# Reshaping a nanobody against a nematode protein kinase C

The surface this nanobody covers combines exposed aromatic rings and prolines with a patch of acidic side chains, spread across loops and strands. It belongs to protein kinase C from Chromadorea, and the sequence may represent just one domain.

Target: MSQLFNGHLKIRLIEAVDIRPTEWSKRFNNNNGAENILLDSYVNIDCDDEYHIGQSSTKPKTNHPIWNEEFQYEVHEGKIMGFSVFHDCALPPDDFVANCRLYFSDLNISTPQDVWIDLEPHGRLHVVIEIKGDLVLEG

Starting nanobody: EVQLVESGGGLVQTGDSLRLSCAASGSISSFLLAAWFRQAPGKQRELVARVARDGSTDYADFAKVRFTISRDTAKQTVYLQMSSLRPEDTAVYYCAVALSFGDYWGQGTQVTVSS

The two are predicted to dock like this:
Amino acid sequence: MSQLFNGHLKIRLIEAVDIRPTEWSKRFNNNNGAENILLDSYVNIDCDDEYHIGQSSTKPKTNHPIWNEEFQYEVHEGKIMGFSVFHDCALPPDDFVANCRLYFSDLNISTPQDVWIDLEPHGRLHVVIEIKGDLVLEG
Amino acid sequence: EVQLVESGGGLVQTGDSLRLSCAASGSISSFLLAAWFRQAPGKQRELVARVARDGSTDYADFAKVRFTISRDTAKQTVYLQMSSLRPEDTAVYYCAVALSFGDYWGQGTQVTVSS
Repeated sequence: MSQLFNGHLKIRLIEAVDIRPTEWSKRFNNNNGAENILLDSYVNIDCDDEYHIGQSSTKPKTNHPIWNEEFQYEVHEGKIMGFSVFHDCALPPDDFVANCRLYFSDLNISTPQDVWIDLEPHGRLHVVIEIKGDLVLEG
Repeated sequence: EVQLVESGGGLVQTGDSLRLSCAASGSISSFLLAAWFRQAPGKQRELVARVARDGSTDYADFAKVRFTISRDTAKQTVYLQMSSLRPEDTAVYYCAVALSFGDYWGQGTQVTVSS
């Protein structure tokens, strides 16, 4: 039984740690240690893989980007927040680095939640999430 | 939940062409990036080609001339057209997509190129 959220979403995107290039990047295939390659990273934030919530600025040449950027969004029947980290390439497409998700149904309503989320395949993302609204059963 | 199924692999001869297909179920129309990877026996899995939502593409050096990645959003399908195949292209080819909330991989399709 899945629940859908209707209401206001606030996200403070704080930082990521331990991110590194993956096999999605041609730089990884050069046999150098992926941990030694610094990223120019940004985060895309989407609802249900369809509705764009926001995109952070790029933090160059660091595997510990600190954004401290805020996003607001009015959610209509939302299930999943997606956070995807990319390396900002000089020529598109950008390199996929990592992603994670949060289900609206796993969050407390009206209480800001400071959380660290494991990124796949590597790293962790630090955010503060606040939702104000209602969870309803998918009908 | 997104499920990816590759098809189009098989046994071919040097110089032949093959078209690999990756069919998706679910909401693939929103993918941020799709890619083909390959893994030859005893080797590390490697990127072959990738296509972003905006249609931009990029290729590994070995694939740049001979292979073409494309997508058909109406059919939720990603393709890899392979031409002038060589024995060193023998591998299991994997389709993968990155969505905002996860990445998904197919089971792989075998391509074998005989001399």

Every structure and outcome here comes from prediction, and none has been measured. Numbering runs sequentially along each chain and follows no antibody scheme. Substitutions are always in the binder, and each trial is made from, and compared with, the current lead.

## Aspartate 103 to glutamate

Asp103, in the binder's CDR3, rests against target Phe96. What does a longer acid do here?

The design ranks better and becomes the current lead. Glu103 still touches Phe96 and adds a hydrogen bond to target Trp24, which the extra carbon probably brings within reach.

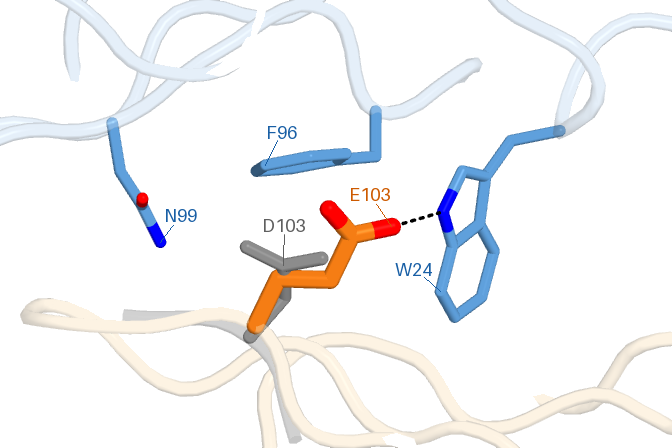
Aspartate 103 to glutamate near target Trp24 and Phe96, with the old side chain gray, the new one orange and target residues blue. Throughout, dashed lines are the polar contacts of just the one model drawn; the text counts only contacts that most of the models share.

## Leucine 33 to isoleucine, serine 100 to glutamine

In CDR1, Leu33 touches target Trp24, Pro93 and Phe96. In CDR3, Ser100 hydrogen-bonds with target Asp49, Phe83 and Ser84, mostly through its backbone. How do their replacements fare?

The pair ranks far worse. Ile33 loses Phe96, and Gln100 touches target Asp46 and Asp49 without any of serine's hydrogen bonds. Glutamine may hold the loop away from the target's strand, though either substitution could be responsible.

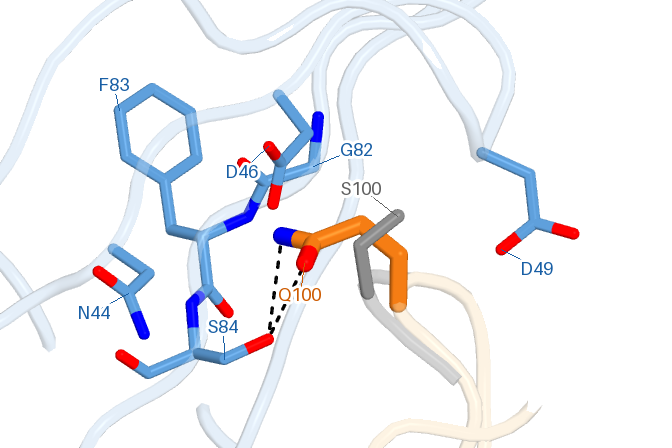
Serine 100 to glutamine near target Asp46, Asp49, Phe83 and Ser84.

## Phenylalanine 31 to isoleucine, alanine 98 to isoleucine, glycine 102 to arginine

Phe31 in CDR1 has no steady target contact. In CDR3, Ala98 touches target Trp24 and Phe96, and the Gly102 backbone bonds to target Asn99. What follows when all three change?

The model finds binding more likely, and all three carry forward. Ile31 makes no steady contact either, Ile98 meets the same rings, and Arg102 lies against target Arg101 despite their like charges. Fuller nonpolar packing at 98 is a plausible cause, but it is not isolated.

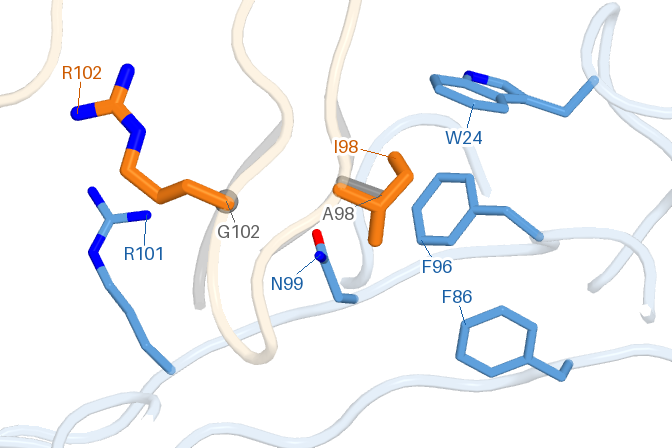
Alanine 98 to isoleucine and glycine 102 to arginine near target Trp24, Phe96 and Arg101.

## Leucine 33 to valine, serine 56 to tyrosine, arginine 102 to lysine

Leu33 now touches target Trp24 and Pro93, Ser56 in CDR2 meets target Pro92, and Arg102 leans on target Arg101. How does this combination compare?

It is expected to be a weaker binder. Val33 trades Pro93 for target Phe86, while Tyr56 reaches both prolines. Lys102 stays near Arg101 without resting against it, perhaps keeping the repulsion while losing the benefit of contact.

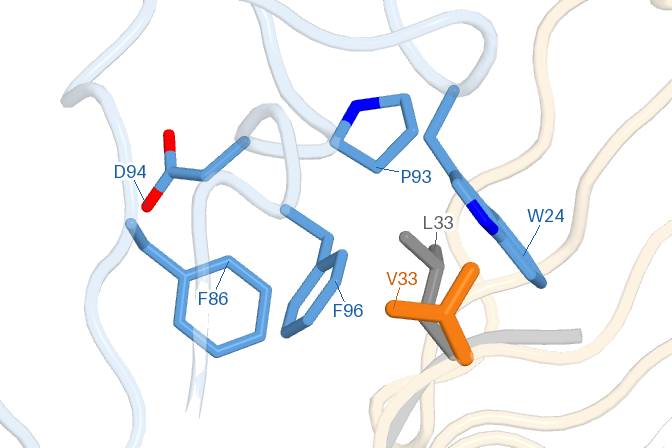
Leucine 33 to valine near target Trp24, Phe86 and Pro93.

## Serine 56 to threonine, aspartate 58 to serine

Ser56 touches target Pro92, and Asp58, also in CDR2, meets target Pro93 and forms a salt bridge with target Lys26. What happens with these two hydroxyl side chains?

This variant ranks worse. Thr56 adds contact with Pro93, but Ser58 no longer engages Lys26. The missing charge pair is the likelier cost.

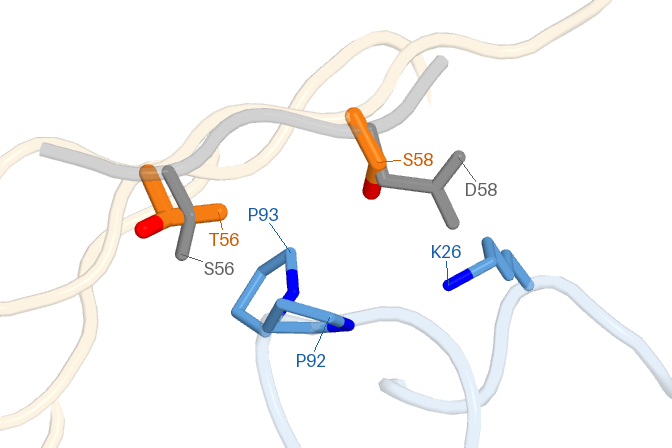
Aspartate 58 to serine and serine 56 to threonine near target Lys26, Pro92 and Pro93.

## Serine 56 to isoleucine, serine 100 to arginine, phenylalanine 101 to glutamate

Ser56 meets target Pro92, Ser100 bonds to target Asp49 and Ser84, and Phe101 in CDR3 touches target Asp49, Ile80 and Arg101. How does the model treat new charges in this loop?

Binding becomes far less likely by the model. Ile56 keeps Pro92, and Arg100 gains a salt bridge with target Asp46. Glu101, however, loses Ile80 and Arg101 and sits beside the similarly charged Asp49. Repulsion and a disturbed loop may both contribute.

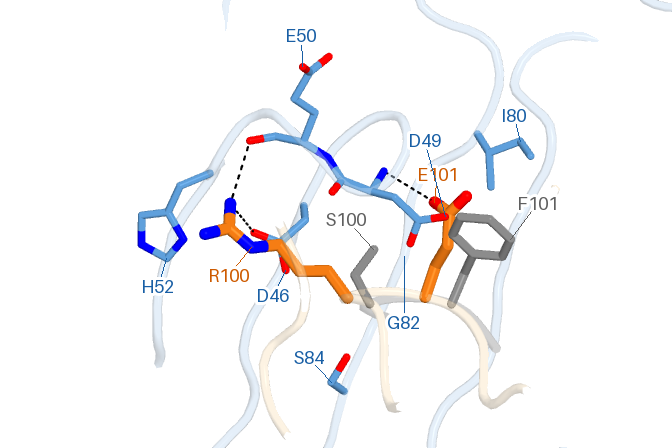
Phenylalanine 101 to glutamate and serine 100 to arginine near target Asp46, Asp49 and Ile80.

## Serine 30 to asparagine, aspartate 58 to asparagine, isoleucine 98 to leucine

Ser30 in CDR1 grazes target Asp49, Asp58 pairs with target Lys26, and Ile98 rests against target Trp24 and Phe96. What do these modest changes add up to?

Together they rank worse. Asn30 bonds to the backbone of target Asp49 and Glu50, and Leu98 adds target Phe86. Yet Asn58 loses Lys26, which pairs with binder Asp61 instead, and binder Glu103 loses its bond to Trp24. These losses may outweigh the gains.

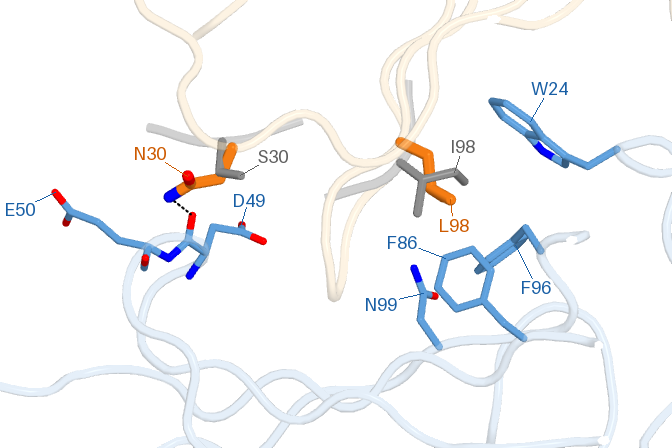
Isoleucine 98 to leucine and serine 30 to asparagine near target Trp24, Asp49, Glu50 and Phe86.

## Alanine 96 to serine, serine 100 to arginine

Ala96 in CDR3 touches target Trp24, while Ser100 sits by target Asp46 and Asp49. How does arginine do with this different partner substitution?

The model expects a weaker binder. Ser96 keeps Trp24 and Arg100 again pairs with Asp46, but binder Leu99 loses its backbone bond to target Asn99. That also happened in the earlier arginine trial, suggesting that the long side chain shifts the loop.

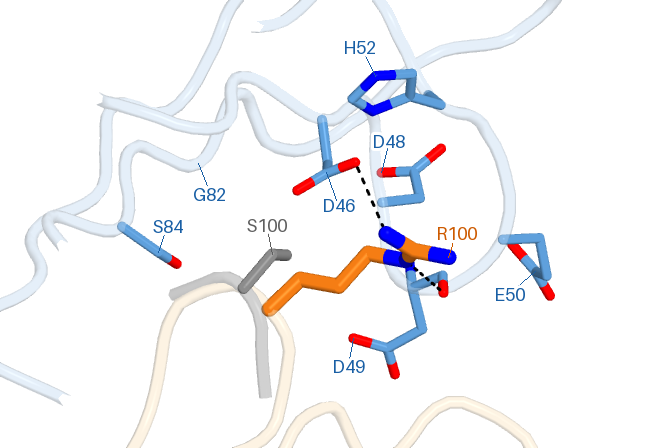
Serine 100 to arginine near target Asp46, Asp49 and Ser84.

## Leucine 32 to lysine, glutamate 103 to isoleucine

Leu32 in CDR1 touches target Phe86, and Glu103 bonds to target Trp24 while lying near target Glu23. What comes of gaining one charge and dropping another?

The ranking is about the same, so the current lead stays. Lys32 keeps Phe86, and Ile103 touches Trp24 and target Phe96. Nonpolar contact and relief from Glu23's like charge may offset the lost hydrogen bond.

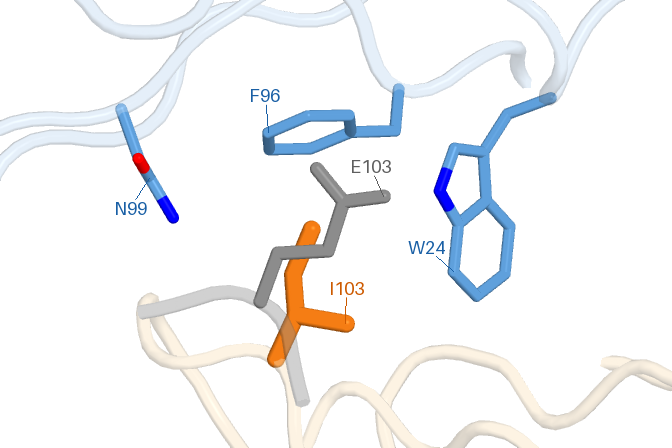
Glutamate 103 to isoleucine near target Trp24 and Phe96.

## Serine 29 to threonine, aspartate 58 to arginine

Ser29 in CDR1 bonds to the backbone of target Asp49 and touches target Glu50. Asp58 pairs with target Lys26. What does a pair that includes a charge reversal do?

It ranks far worse. Thr29 keeps serine's contacts. Arg58 finds target Phe28 and the backbone of target Leu91, but the salt bridge goes, as does binder Tyr59's backbone bond to Lys26. Every trial replacing Asp58 has lost ground, which suggests that Lys26 favors an acid here.

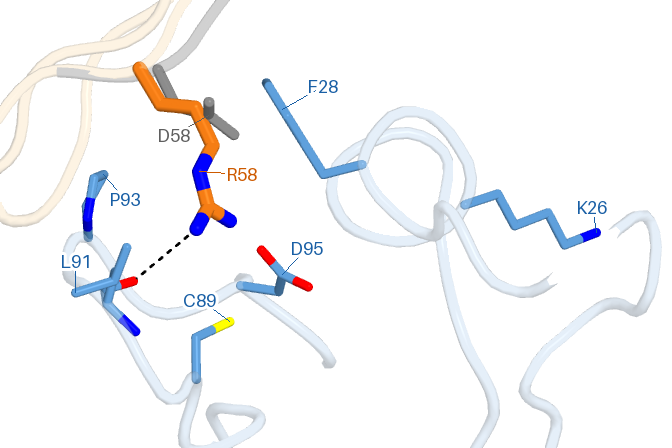
Aspartate 58 to arginine near target Lys26, Phe28 and Leu91.

## Leucine 32 to lysine, phenylalanine 101 to glutamine

Leu32 touches target Phe86, and Phe101 rests among target Asp49, Ile80 and Arg101. How do polar replacements for these hydrophobic residues fare?

This design is expected to be a stronger binder and becomes the current lead. Lys32 keeps Phe86 and this time forms a salt bridge with target Asp46. Gln101 retains phenylalanine's partners and hydrogen-bonds to Asp49 and Arg101. A neutral amide, both donor and acceptor, plausibly suits that mix of charges, though neither substitution is tested alone.

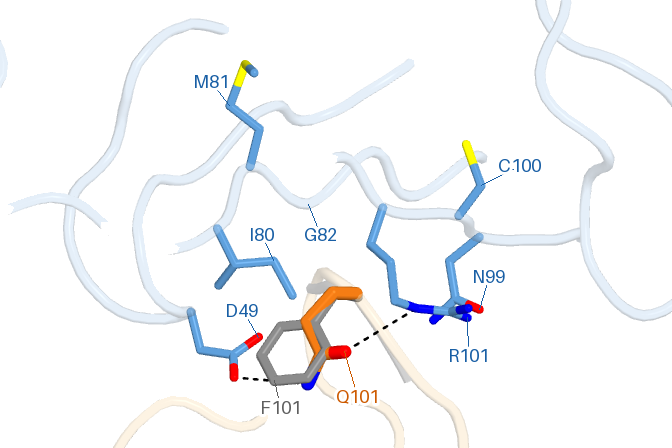
Phenylalanine 101 to glutamine near target Asp49, Ile80 and Arg101.

## Alanine 35 to glycine, tyrosine 59 to tryptophan, serine 100 to tyrosine

Ala35 in CDR1 touches target Trp24, and the Tyr59 backbone in CDR2 bonds to target Lys26. Ser100 now bonds to target Asp46, Asp49, Gly82 and Asn99. What if the first shrinks and the others grow?

By the model, the variant is far less likely to bind. Gly35 and Trp59 only brush their former partners, and Tyr100 keeps just the backbone bond to Asp49 from serine's network. The damage may be shared among all three sites.

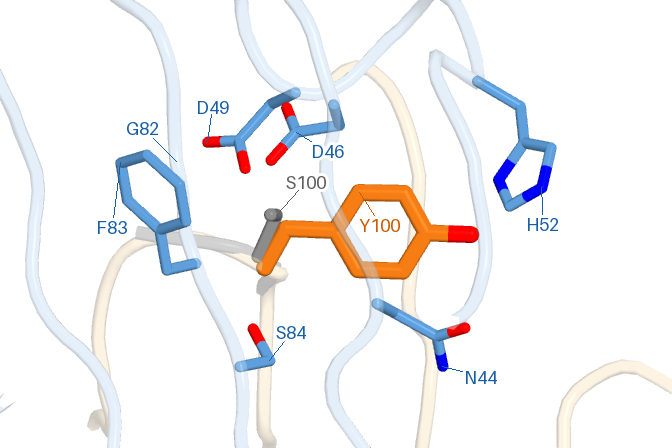
Serine 100 to tyrosine near target Asp46, Asp49 and Gly82.

## Lysine 32 to arginine, glutamate 103 to arginine

Lys32 pairs with target Asp46 and touches target Phe86, while Glu103 bonds to target Trp24. What does arginine at both positions do?

The design ranks far worse. The model cannot place it reliably on the target, so contacts offer no explanation. Reversing the charge at 103 is the bigger chemical change, but either substitution may matter.

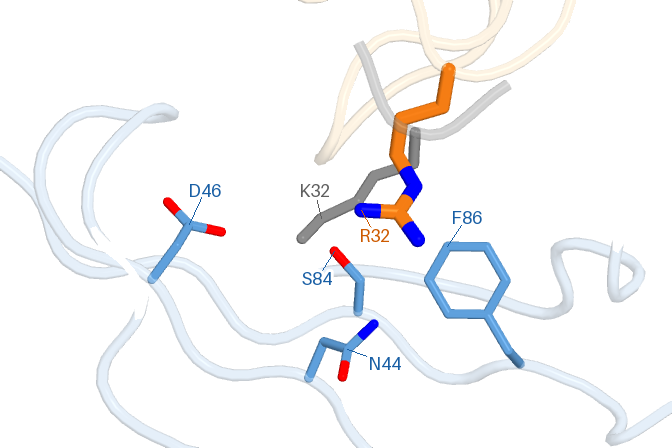
Lysine 32 to arginine near target Asp46 and Phe86.

## Alanine 34 to aspartate, arginine 102 to tyrosine

Ala34 in CDR1 hardly reaches target Trp24. Arg102 lies against target Arg101, with its backbone bonded to target Asn99. How do an acid and a ring compare?

A far weaker binder is predicted, again with no dependable arrangement of the complex. Position 34 probably faces the nanobody's core, where a charge would be costly, but contacts cannot settle the cause.

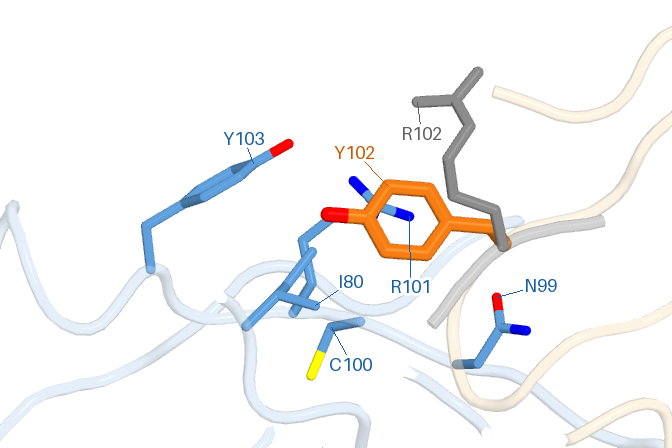
Arginine 102 to tyrosine, laid onto the earlier design's pose, near target Asn99 and Arg101.

## Leucine 33 to glycine

Leu33 touches target Trp24 and Pro93. What happens without its side chain?

This substitution alone ranks far worse and leaves the binding position uncertain. Leucine probably fills the space between those rings, and glycine may also loosen CDR1.

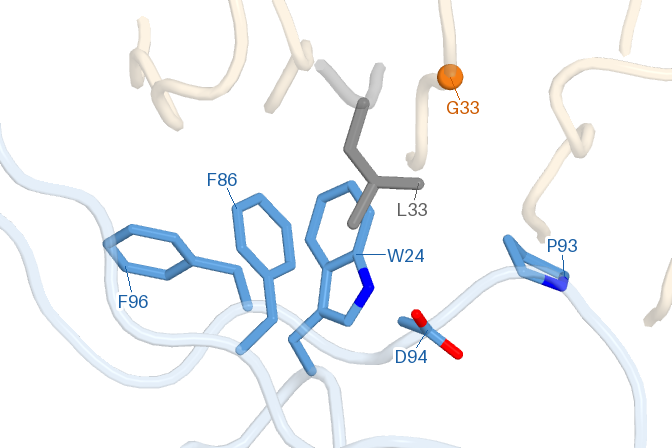
Leucine 33 to glycine near target Trp24 and Pro93.

## Arginine 50 to lysine, serine 56 to arginine

Arg50 in CDR2 pairs with target Asp95, touches target Pro93 and bonds to the backbone of target Trp24. Ser56 meets target Pro92. How do the new basic residues do?

Binding is about as likely as before by the model, and the current lead is unchanged. Lys50 reproduces arginine's contacts and Arg56 still meets Pro92, which probably explains the tie.

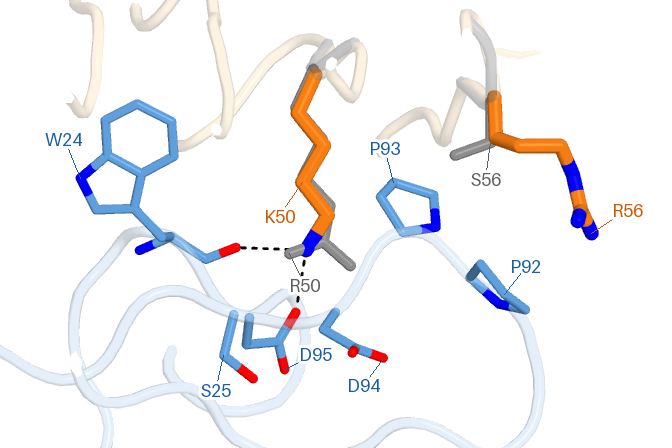
Arginine 50 to lysine and serine 56 to arginine near target Trp24, Pro92 and Asp95.

## Leucine 33 to tryptophan, alanine 52 to tyrosine, tyrosine 59 to histidine

Leu33 touches target Trp24 and Pro93, Ala52 in CDR2 also meets Pro93, and the Tyr59 backbone bonds to target Lys26. What do the three new rings bring?

They rank far worse, and the model settles on no trustworthy complex. Crowding around Pro93 is conceivable, but there are no reliable contacts to confirm it.

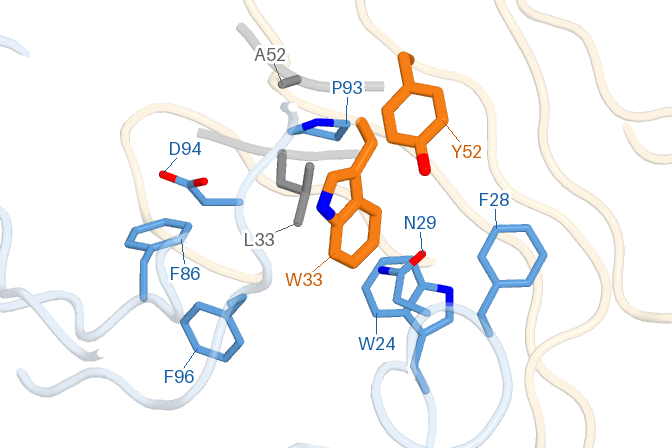
Leucine 33 to tryptophan and alanine 52 to tyrosine near target Trp24, Pro93 and Phe96.

## Isoleucine 98 to threonine

Ile98 rests against target Trp24 and Phe96. How does a smaller, polar side chain with the same branching compare?

It is expected to be a weaker binder. Thr98 touches both rings, but binder Ser100 loses its backbone bond to target Asn99. Threonine probably offers too little nonpolar surface, which supports a role for isoleucine in the earlier gain.

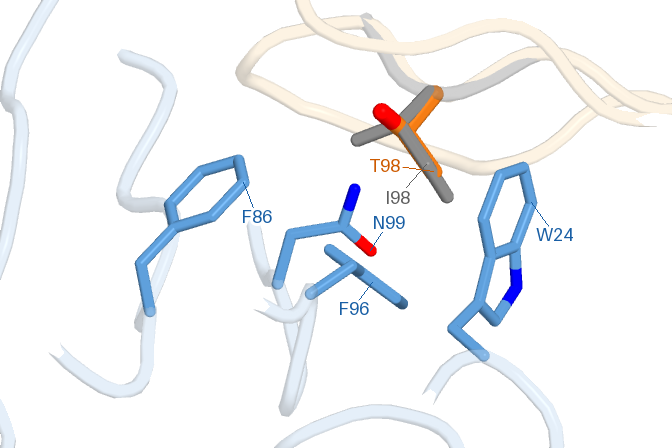
Isoleucine 98 to threonine near target Trp24, Phe96 and Asn99.

## What the predictions favor

The best design overall comes from the trial pairing leucine 32 to lysine with phenylalanine 101 to glutamine, and it also carries Ile31, Ile98, Arg102 and Glu103. It ranks far better than the starting nanobody, with a confidently predicted interface.

Final nanobody: EVQLVESGGGLVQTGDSLRLSCAASGSISSIKLAAWFRQAPGKQRELVARVARDGSTDYADFAKVRFTISRDTAKQTVYLQMSSLRPEDTAVYYCAVILSQREYWGQGTQVTVSS

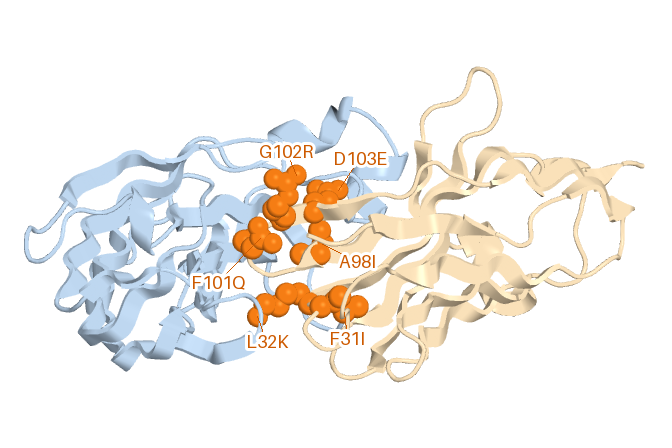
The final complex, with the target pale blue, the binder pale orange and side chains that differ from the start as orange spheres.

Around target Trp24, Pro93 and Phe96, the predictions favor medium-sized nonpolar side chains, namely binder Leu33 and Ile98, with small alanines nearby at 35, 52 and 96. At binder position 103, glutamate is preferred to aspartate, and isoleucine appears tolerable.

Charge pairs surround this patch. Binder Asp58 meets target Lys26, binder Lys32 meets target Asp46, and the framework's Arg45 meets target Glu23. Either arginine or lysine at binder position 50 can serve target Asp95. Along the target's strands, the model favors compact Ser100 and neutral Gln101 in CDR3, which support a network of backbone and side-chain hydrogen bonds.

The changes to avoid most clearly are glycine at binder position 33 and threonine at 98, each tested alone. Combined trials also argue against removing the acid at 58, enlarging 100, placing an acid at 101 or adding bulky rings beside target Pro93. In these predictions, a new salt bridge or hydrogen bond often fails to help when established contacts are lost with it.